# Substitutions in an antibody against Chelatococcus 5,10-methylenetetrahydrofolate reductase

The target is 5,10-methylenetetrahydrofolate reductase from Chelatococcus, or possibly one domain of it. The site lies toward its N-terminus and spans loops, strands and a short helix.

Target: MPRKITIYHRSGATAELYTIDAREAVVGHPGEWSFQPFPAEKKQELAPEAKAGDEAAAGDKPRFVAVHRGKGSYSVMDGDKEVVEKLTKEEAEKKAAELNAAG

Starting antibody Fv: VH: QVQLQQSGAELVKPGASVKLSCTPSGFTIATAEIQWVKQRPEQGLEWIGRIYALPGVIKYDPKFQGKATITADTSSNTAYLQLSSLTSEDTAVYYCASDLSYADSDTYEDYWGQGTTVTVSS VL: DIEMTQSPSSLGVSVGEKVTMSCKSSQNLFYSEDNEDLLAWYQQKPGQSPKLLIYWASTRYSGVPDRFTGTGSGTDFTLTISSVKAEDLAVYYCQQTYDRTYTFGAGTKLELK

In silico complex, binder last:
């Protein structure tokens, strides 16, 4: 039983599923499913204000995402590339935010 | 309270098809993985396949491709297993099971249905 | 396809005995993205659905007594019952969830002597 990750639909819906299945869904449906929320300016009703706080308020779509690696360990991903590893949840989220802000 | 309610026993003839159902209560299949498992009399567990109704990901053991069809209907909150071209080898108990863990949780929740007995008899 | 091999196929025990049973996979089950070995143990009593005992090789599922211990990593895994009780008489299955498809072992049946 792998851990689940969240993926985002263009409509604002979300799904939680095992990482291998999440990759299949995103790769198989580009532009419809994503590892990052879609820009809120196109999906008001389906993009809660909390999501607008982390995505729309920051401007462009997030490139860097914190991903759980097991046993409380997290990595920062750039698409399918692992750019930072072996972080706590808080460290990975902070690092992803820093990288998104620099880019 | 979480439960997986499976449809009742089936007595069917060789060559027919049967469609079994698995209906959760206490959660929606749109947020869960549903697995199907076969167990022939006095035999071990055989994994058939799994479905995520959203985003529509389905996997089968190659042994069951062409035999089994897994679907889900989010409007009725029900997952289905259809078995085609039935033979005596398909006589078994069929279980559904679900993983309800959250994406950022260190905990795991596993639930099994009560099983549906399918008997293929001439 | 990942093969799962359980041994022994059956095991006769007396109440209070310590027992171990083996599960071996044809491939390494360590999943680096989760930092876990993706191996589970299930208990099935006669006439009942399987029940999860252990996941991630060594993590006890909620409500499972601490007499049940999963150990091992990679390709070699062990389930230990430190002091068997009458209610522990069942068939025990390991399952890998590393691959896109899952695989059960053939089971180890625990019986009274």
């Amino acid at each position: 039983m792998p851990r689940k990750i969240t993926i985002y639909h263009r409509s604002g819906a979300t799904a939680e599923l095992y990482t291998i299945d999440a990759r299949e869904a995103v790769v198989g449906h580009p532009g419809e499913w994503s590892f990052q929320p879609f820009p809120a300016e196109k999906k008001q009703e389906l993009a809660p204000e909390a999501k607008a706080g982390d995505e729309a308020a920051a401007g462009d779509k997030p490139r860097f995402v914190a991903v759980h690696r097991g046993k409380g360990s997290y990595s920062v991903m750039d698409g399918d590339k692992e750019v930072v590893e072996k972080l706590t949840k808080e460290e990975a989220e902070k690092k992803a935010a820093e990288l998104n802000a620099a880019g | 309270q979480v439960q997986l309610q499976q449809s009742g026993a089936e007595l069917v003839k060789p060559g027919a098809s049967v469609k079994l159902s698995c209906t959760p209560s206490g959660f929606t299949i749109a947020t869960a993985e549903i697995q199907w498992v076969k167990q022939r009399p006095e035999q071990g567990l055989e994994w058939i396949g799994r479905i995520y109704a959203l985003p529509g990901v389905i996997k089968y053991d190659p042994k069951f491709q062409g035999k089994a069809t897994i679907t889900a209907d989010t409007s009725s909150n029900t997952a289905y297993l259809q078995l085609s071209s039935l033979t005596s080898e398909d006589t078994a108990v069929y279980y559904c099971a679900s993983d309800l863990s959250y994406a950022d949780s260190d905990t795991y929740e596993d639930y099994w249905g009560q099983g549906t007995t399918v008997t293929v008899s001439s | 396809d990942i093969e799962m091999t359980q041994s022994p196929s059956s095991l006769g025990v007396s109440v209070g005995e310590k027992v171990t049973m083996s599960c071996k996979s044809s491939q390494n089950l360590f999943y680096s993205e989760d930092n876990e070995d993706l191996l589970a143990w299930y208990q099935q009593k006669p006439g009942q659905s399987p029940k999860l005992l252990i996941y991630w090789a060594s993590t006890r599922y909620s409500g499972v007594p601490d007499r049940f211990t999963g150990t091992g990593s990679g390709t070699d895994f062990t389930l230990t019952i430190s002091s068997v009780k009458a209610e522990d008489l069942a068939v025990y299955y390991c399952q890998q969830t590393y691959d896109r498809t899952y695989t059960f072992g053939a089971g180890t049946k625990l019986e009274l002597k």

HC and LC mark the binder's heavy and light chains, each numbered sequentially. Every round modifies the parent sequence, meaning the best design so far. All structures and binding effects are computed estimates, untested by experiment.

## Round 1: HC D104->Y and LC D34->S

HC D104, in CDR-H3, has no stable target contact, while LC D34, in CDR-L1, lies against target R3 and hydrogen-bonds to its backbone. The binder bearing both substitutions is predicted to underperform the parent sequence.

No reliable pose emerges. Weakening the hold on target R3 could matter, but the two effects cannot be separated. Neither substitution is kept.

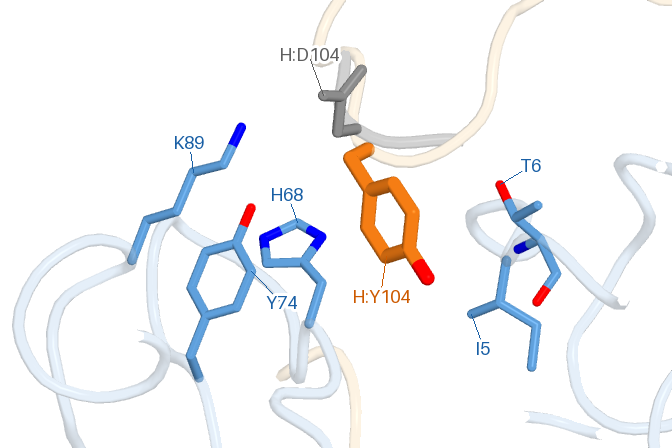
HC D104->Y near target I5, T6 and Y74, with the old side chain gray, the new one orange and target residues blue. The close-ups each come from a single predicted structure, whose polar contacts are dashed; a bond that most other predictions lack is treated as absent in the text.

## Round 2: HC S101->L and HC D104->I

In CDR-H3, HC S101 hydrogen-bonds through its backbone to target K4, and HC D104 has no steady partner. With leucine and isoleucine here, the binder is expected to bind less tightly.

Again the pose is uncertain. Hydrophobic side chains may disturb this polar loop, though no contacts confirm it. Both are dropped.

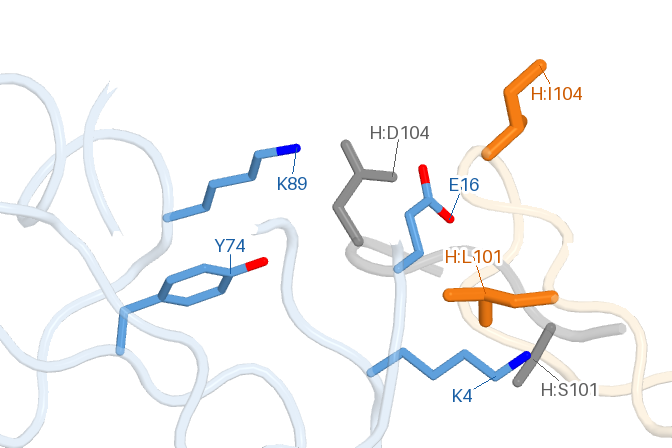
HC S101->L and HC D104->I near target K4, E16, Y74 and K89.

## Round 3: LC R100->K

LC R100, in CDR-L3, rests on target I20 and forms a salt bridge with target E24. Carrying lysine instead, this binder outperforms the parent sequence in predicted binding.

Lysine keeps the positive charge but only grazes target I20 and loses the salt bridge, so the contacts do not explain the gain. LC K100 is carried forward.

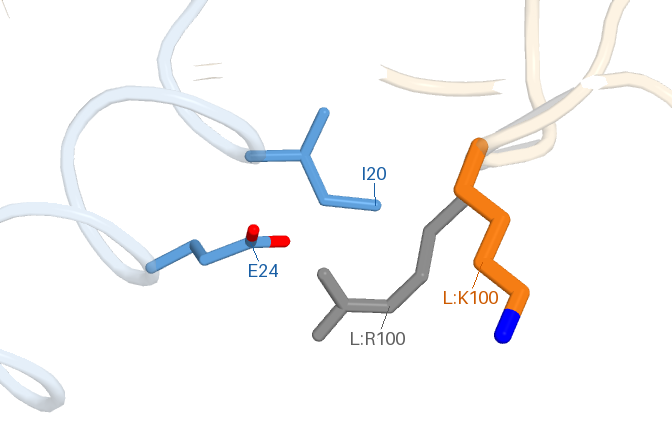
LC R100->K beside target I20 and E24.

## Round 4: LC Y102->F

LC Y102, in CDR-L3, only brushes target P2 and Y18. The phenylalanine variant is predicted to outperform the parent sequence.

The new ring packs against target M1 and Y18, and HC R50 replaces HC Y52 against the side chain of target Y18. Shedding the hydroxyl probably suits these largely nonpolar surroundings. LC F102 is kept.

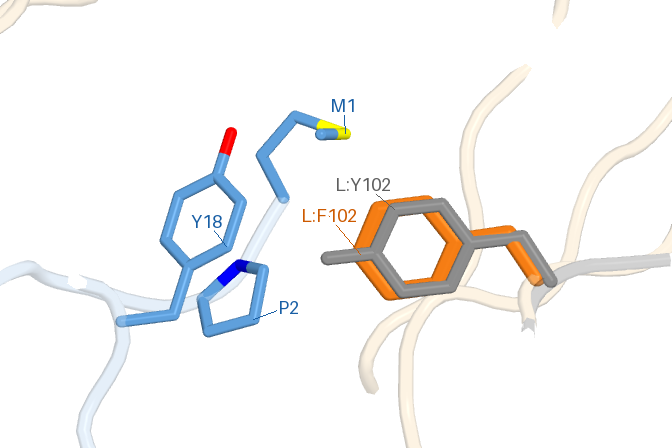
LC Y102->F among target M1, P2 and Y18.

## Round 5: HC L54->F

HC L54, in CDR-H2, leans on target W33. With phenylalanine, the binder is expected to bind about as tightly as before.

The larger side chain also reaches target A13 and A15, and CDR-L1 gains contacts with target T19. However, HC P55 and HC V57 both leave target A25, so gains and losses may cancel. The parent sequence stands.

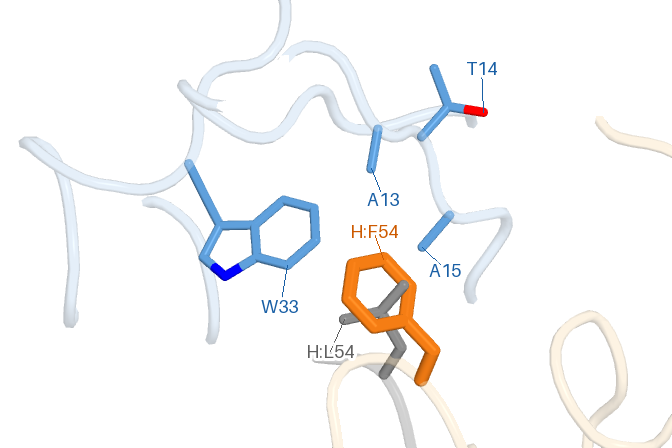
HC L54->F beside target A13, A15 and W33.

## Round 6: HC Y52->N and HC P55->L

In CDR-H2, HC Y52 touches target L17 and hydrogen-bonds to target D21 and the Y18 backbone. HC P55 sits against target L17, A25 and W33. This binder, carrying both substitutions, is predicted to fall short of the parent sequence.

Asparagine retains only the contact with target L17, and leucine trades target A25 for A15. Lost hydrogen bonds or the loss of proline's rigidity could be responsible. Neither is kept.

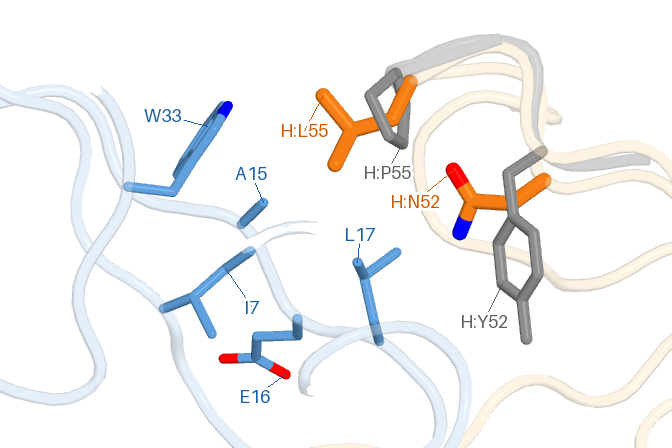
HC Y52->N and HC P55->L near target A15, L17 and W33.

## Round 7: HC E33->Y and HC L54->F

HC E33, in CDR-H1, contacts target Y18, and HC L54 contacts target W33. The binder bearing both aromatic replacements is predicted to outperform the parent sequence.

The pose shifts. HC Y33 packs against target K4, L17 and Y18, taking over the hydrogen bonds HC Y52 made to target D21 and the Y18 backbone. HC Y52 now bonds to the target E16 backbone, HC Q35 bonds to target Y18, and HC F54 meets target H9 and W33.

Since HC L54->F alone changed little, tyrosine probably drives the gain, offering a broad ring and a hydrogen-bond donor where glutamate put negative charge near target D21. Both are carried forward.

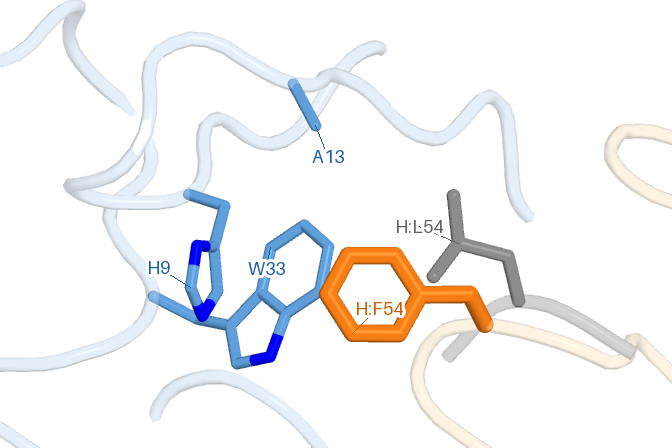
HC L54->F beside target H9, A13 and W33.

## Round 8: LC E33->K

LC E33, in CDR-L1, touches target T19 and forms a salt bridge with target R23. With the charge reversed, the binder is expected to bind about as tightly.

The pose shifts, and lysine lies against both residues despite the like charge of target R23. This suggests that the salt bridge contributes little. The parent sequence stays.

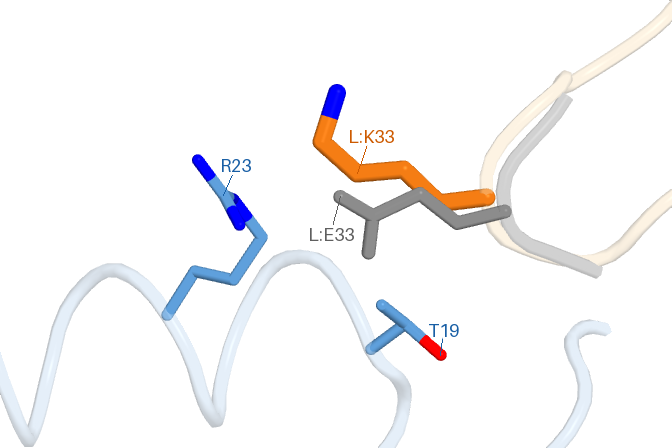
LC E33->K beside target T19 and R23.

## Round 9: HC D99->N and LC T97->Y

HC D99, in CDR-H3, forms a salt bridge with target K4 and a hydrogen bond with target Y18. LC T97, in CDR-L3, sits against target M1 and P2. This double variant underperforms the parent sequence in predicted binding.

In a shifted pose, asparagine keeps a backbone hydrogen bond to target K4 but loses the salt bridge and the bond to target Y18. Tyrosine adds a bond to the target M1 backbone. Lost charge pairing or added bulk could explain the decline, and both substitutions are discarded.

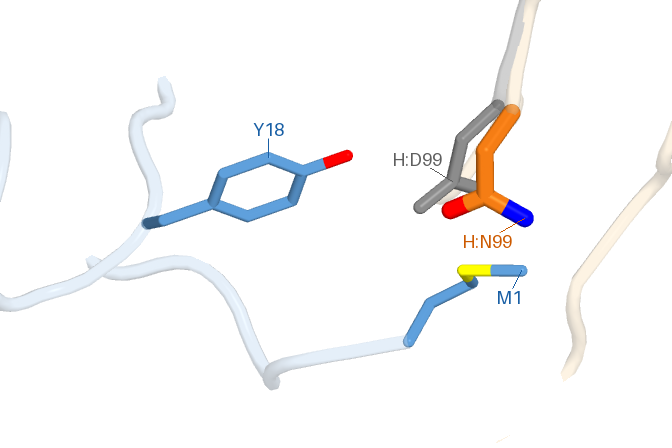
HC D99->N near target M1 and Y18.

## Round 10: HC Y33->H and LC S32->E

HC Y33 engages target K4, L17, Y18 and D21, whereas LC S32, in CDR-L1, has no lasting contact. The binder bearing this pair is predicted to underperform the parent sequence.

Histidine touches only target Y18, and glutamate finds no partner. The pose shifts, HC Y52 resumes its earlier hydrogen bonds, and HC Q35 releases target Y18. Histidine may be too short to replace tyrosine, although it is not tested alone. Neither is kept.

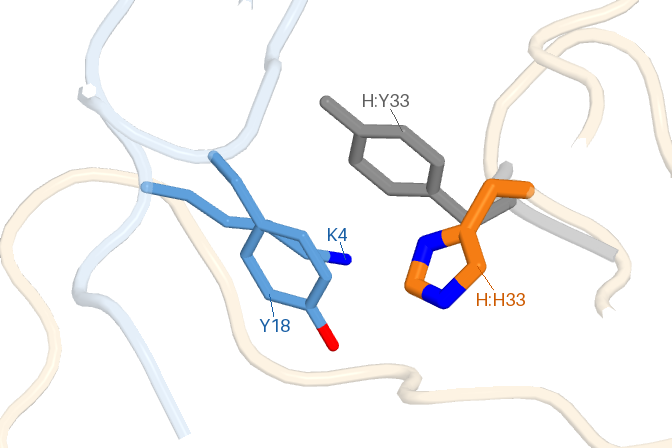
HC Y33->H beside target K4 and Y18.

## Round 11: HC G56->L and HC Y102->K

HC G56, in CDR-H2, makes no steady contact, and HC Y102, in CDR-H3, just grazes target E16. With both substitutions, the binder is expected to bind more tightly.

Neither new residue engages the target any more closely, though HC P55 gains target I7. Lysine might benefit from the negative charge of target E16, but the contacts give no clear explanation. Both are carried forward.

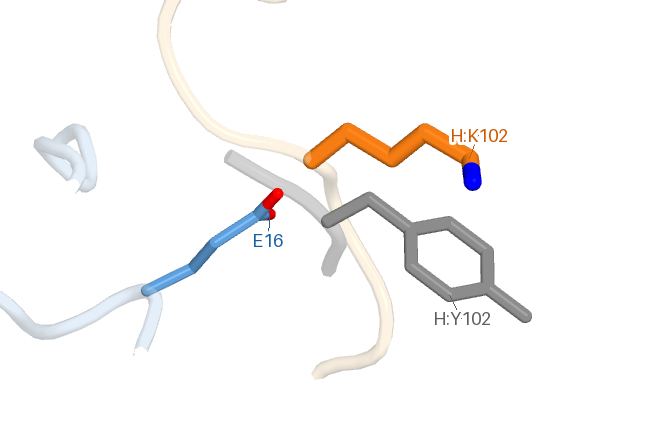
HC Y102->K near target E16.

## Round 12: HC Y33->E and LC T97->H

HC Y33 spans target K4, L17, Y18 and D21, while LC T97 rests on target M1 and P2. Carrying both substitutions, this binder is predicted to fall far below the parent sequence.

Glutamate holds only target Y18, and HC Q35 loses its bond to that residue. Histidine adds a hydrogen bond to the target M1 backbone, which apparently cannot compensate. Both are dropped.

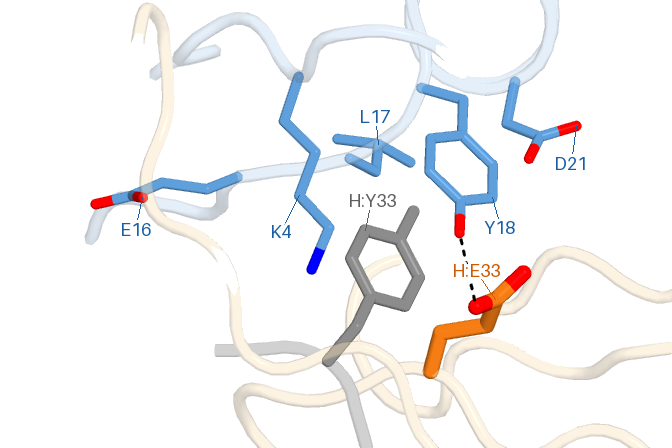
HC Y33->E among target K4, L17, Y18 and D21.

## Round 13: HC Y33->E and LC L38->Y

The same replacement of HC Y33 now accompanies one at LC L38, a CDR-L1 residue touching target P2. The binder bearing them is predicted to underperform the parent sequence.

LC Y38 adds a hydrogen bond to the target R3 backbone. HC E33 still bonds to the target Y18 backbone but brings its charge close to target D21, a plausible penalty. Neither is kept.

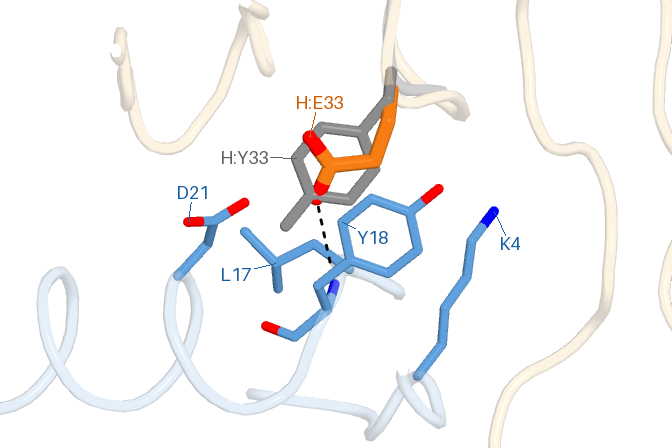
HC Y33->E near target K4, L17, Y18 and D21.

## Round 14: HC Y33->E

Here only HC Y33, with its contacts to target K4, L17, Y18 and D21, is replaced. With glutamate, the binder is expected to bind less tightly.

Only packing against target Y18 remains. This isolates the value of tyrosine, which probably comes from its reach and hydrogen bonding. The steeper fall in round 12 suggests that LC T97->H added a cost there. Tyrosine stays.

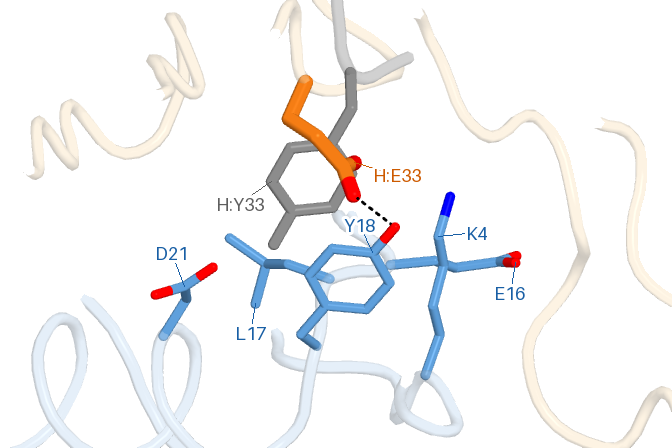
HC Y33->E with target K4, E16, L17, Y18 and D21.

## Round 15: LC Y31->P and LC F102->W

LC Y31, in CDR-L1, touches target T19, and LC F102 lies against target P2 and Y18. With proline and tryptophan, this binder roughly matches the parent sequence in predicted binding.

Neither new residue makes steady contact, while LC K100 settles against target I20. The contacts do not readily explain this tolerance. The parent sequence is retained.

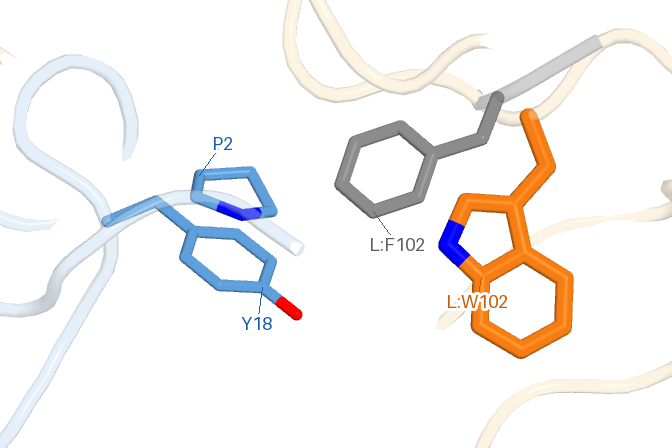
LC F102->W near target P2 and Y18.

## Round 16: HC Q35->M

HC Q35, in CDR-H1, hydrogen-bonds to target Y18. The methionine variant is predicted to perform like the parent sequence.

Methionine packs against target Y18 instead, so nonpolar contact seems able to stand in for the hydrogen bond. Glutamine stays.

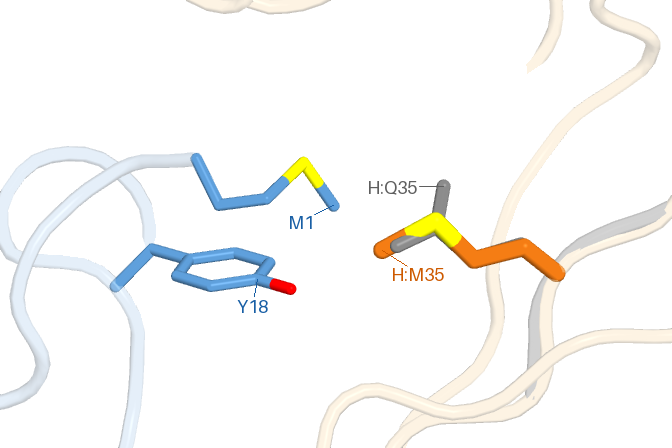
HC Q35->M near target M1 and Y18.

## The resulting design

The best design comes from round 11 and carries HC E33->Y, HC L54->F, HC G56->L, HC Y102->K, LC R100->K and LC Y102->F. It is predicted to bind far better than the starting antibody, with a confidently modeled interface.

Final sequence: VH: QVQLQQSGAELVKPGASVKLSCTPSGFTIATAYIQWVKQRPEQGLEWIGRIYAFPLVIKYDPKFQGKATITADTSSNTAYLQLSSLTSEDTAVYYCASDLSKADSDTYEDYWGQGTTVTVSS VL: DIEMTQSPSSLGVSVGEKVTMSCKSSQNLFYSEDNEDLLAWYQQKPGQSPKLLIYWASTRYSGVPDRFTGTGSGTDFTLTISSVKAEDLAVYYCQQTYDKTFTFGAGTKLELK

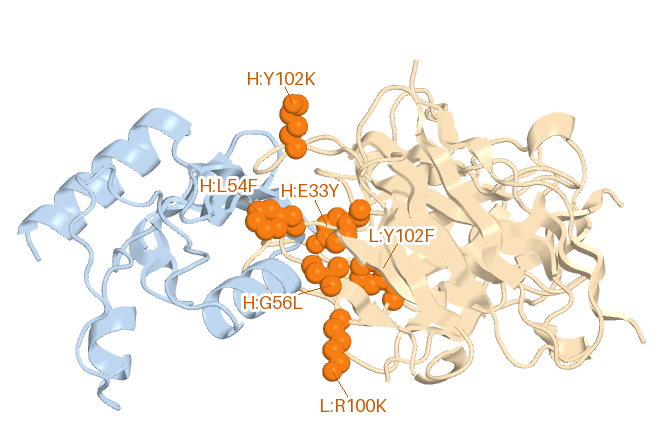
The final complex, with the target pale blue, the binder pale orange and the substituted side chains as orange spheres.

## What this target wants from a binder

The predictions most clearly favor tyrosine at HC 33, packing on target K4, L17 and Y18 and hydrogen-bonding to target D21 and the Y18 backbone. Nearby, they prefer phenylalanine to tyrosine at LC 102 and accept glutamine or methionine at HC 35. They also favor lysine at LC 100 and the pairing of HC L56 with HC K102, for unclear reasons.

In the favored models, HC Y52, F54 and P55 cover the largely hydrophobic patch around target L17 and W33. Acidic HC D99, HC D106 and LC E36 meet target K4 and R3, while basic HC R50 and K59 meet target D21 and E24. Most of these contacts are not probed individually, and the salt bridge to target R23 appears dispensable.

The predictions argue against glutamate at HC 33. Less firmly, because they come from paired substitutions, they also disfavor histidine there, hydrophobic residues at HC 104, bulky rings at LC 97, neutralizing HC D99, and replacing HC Y52 and P55 together.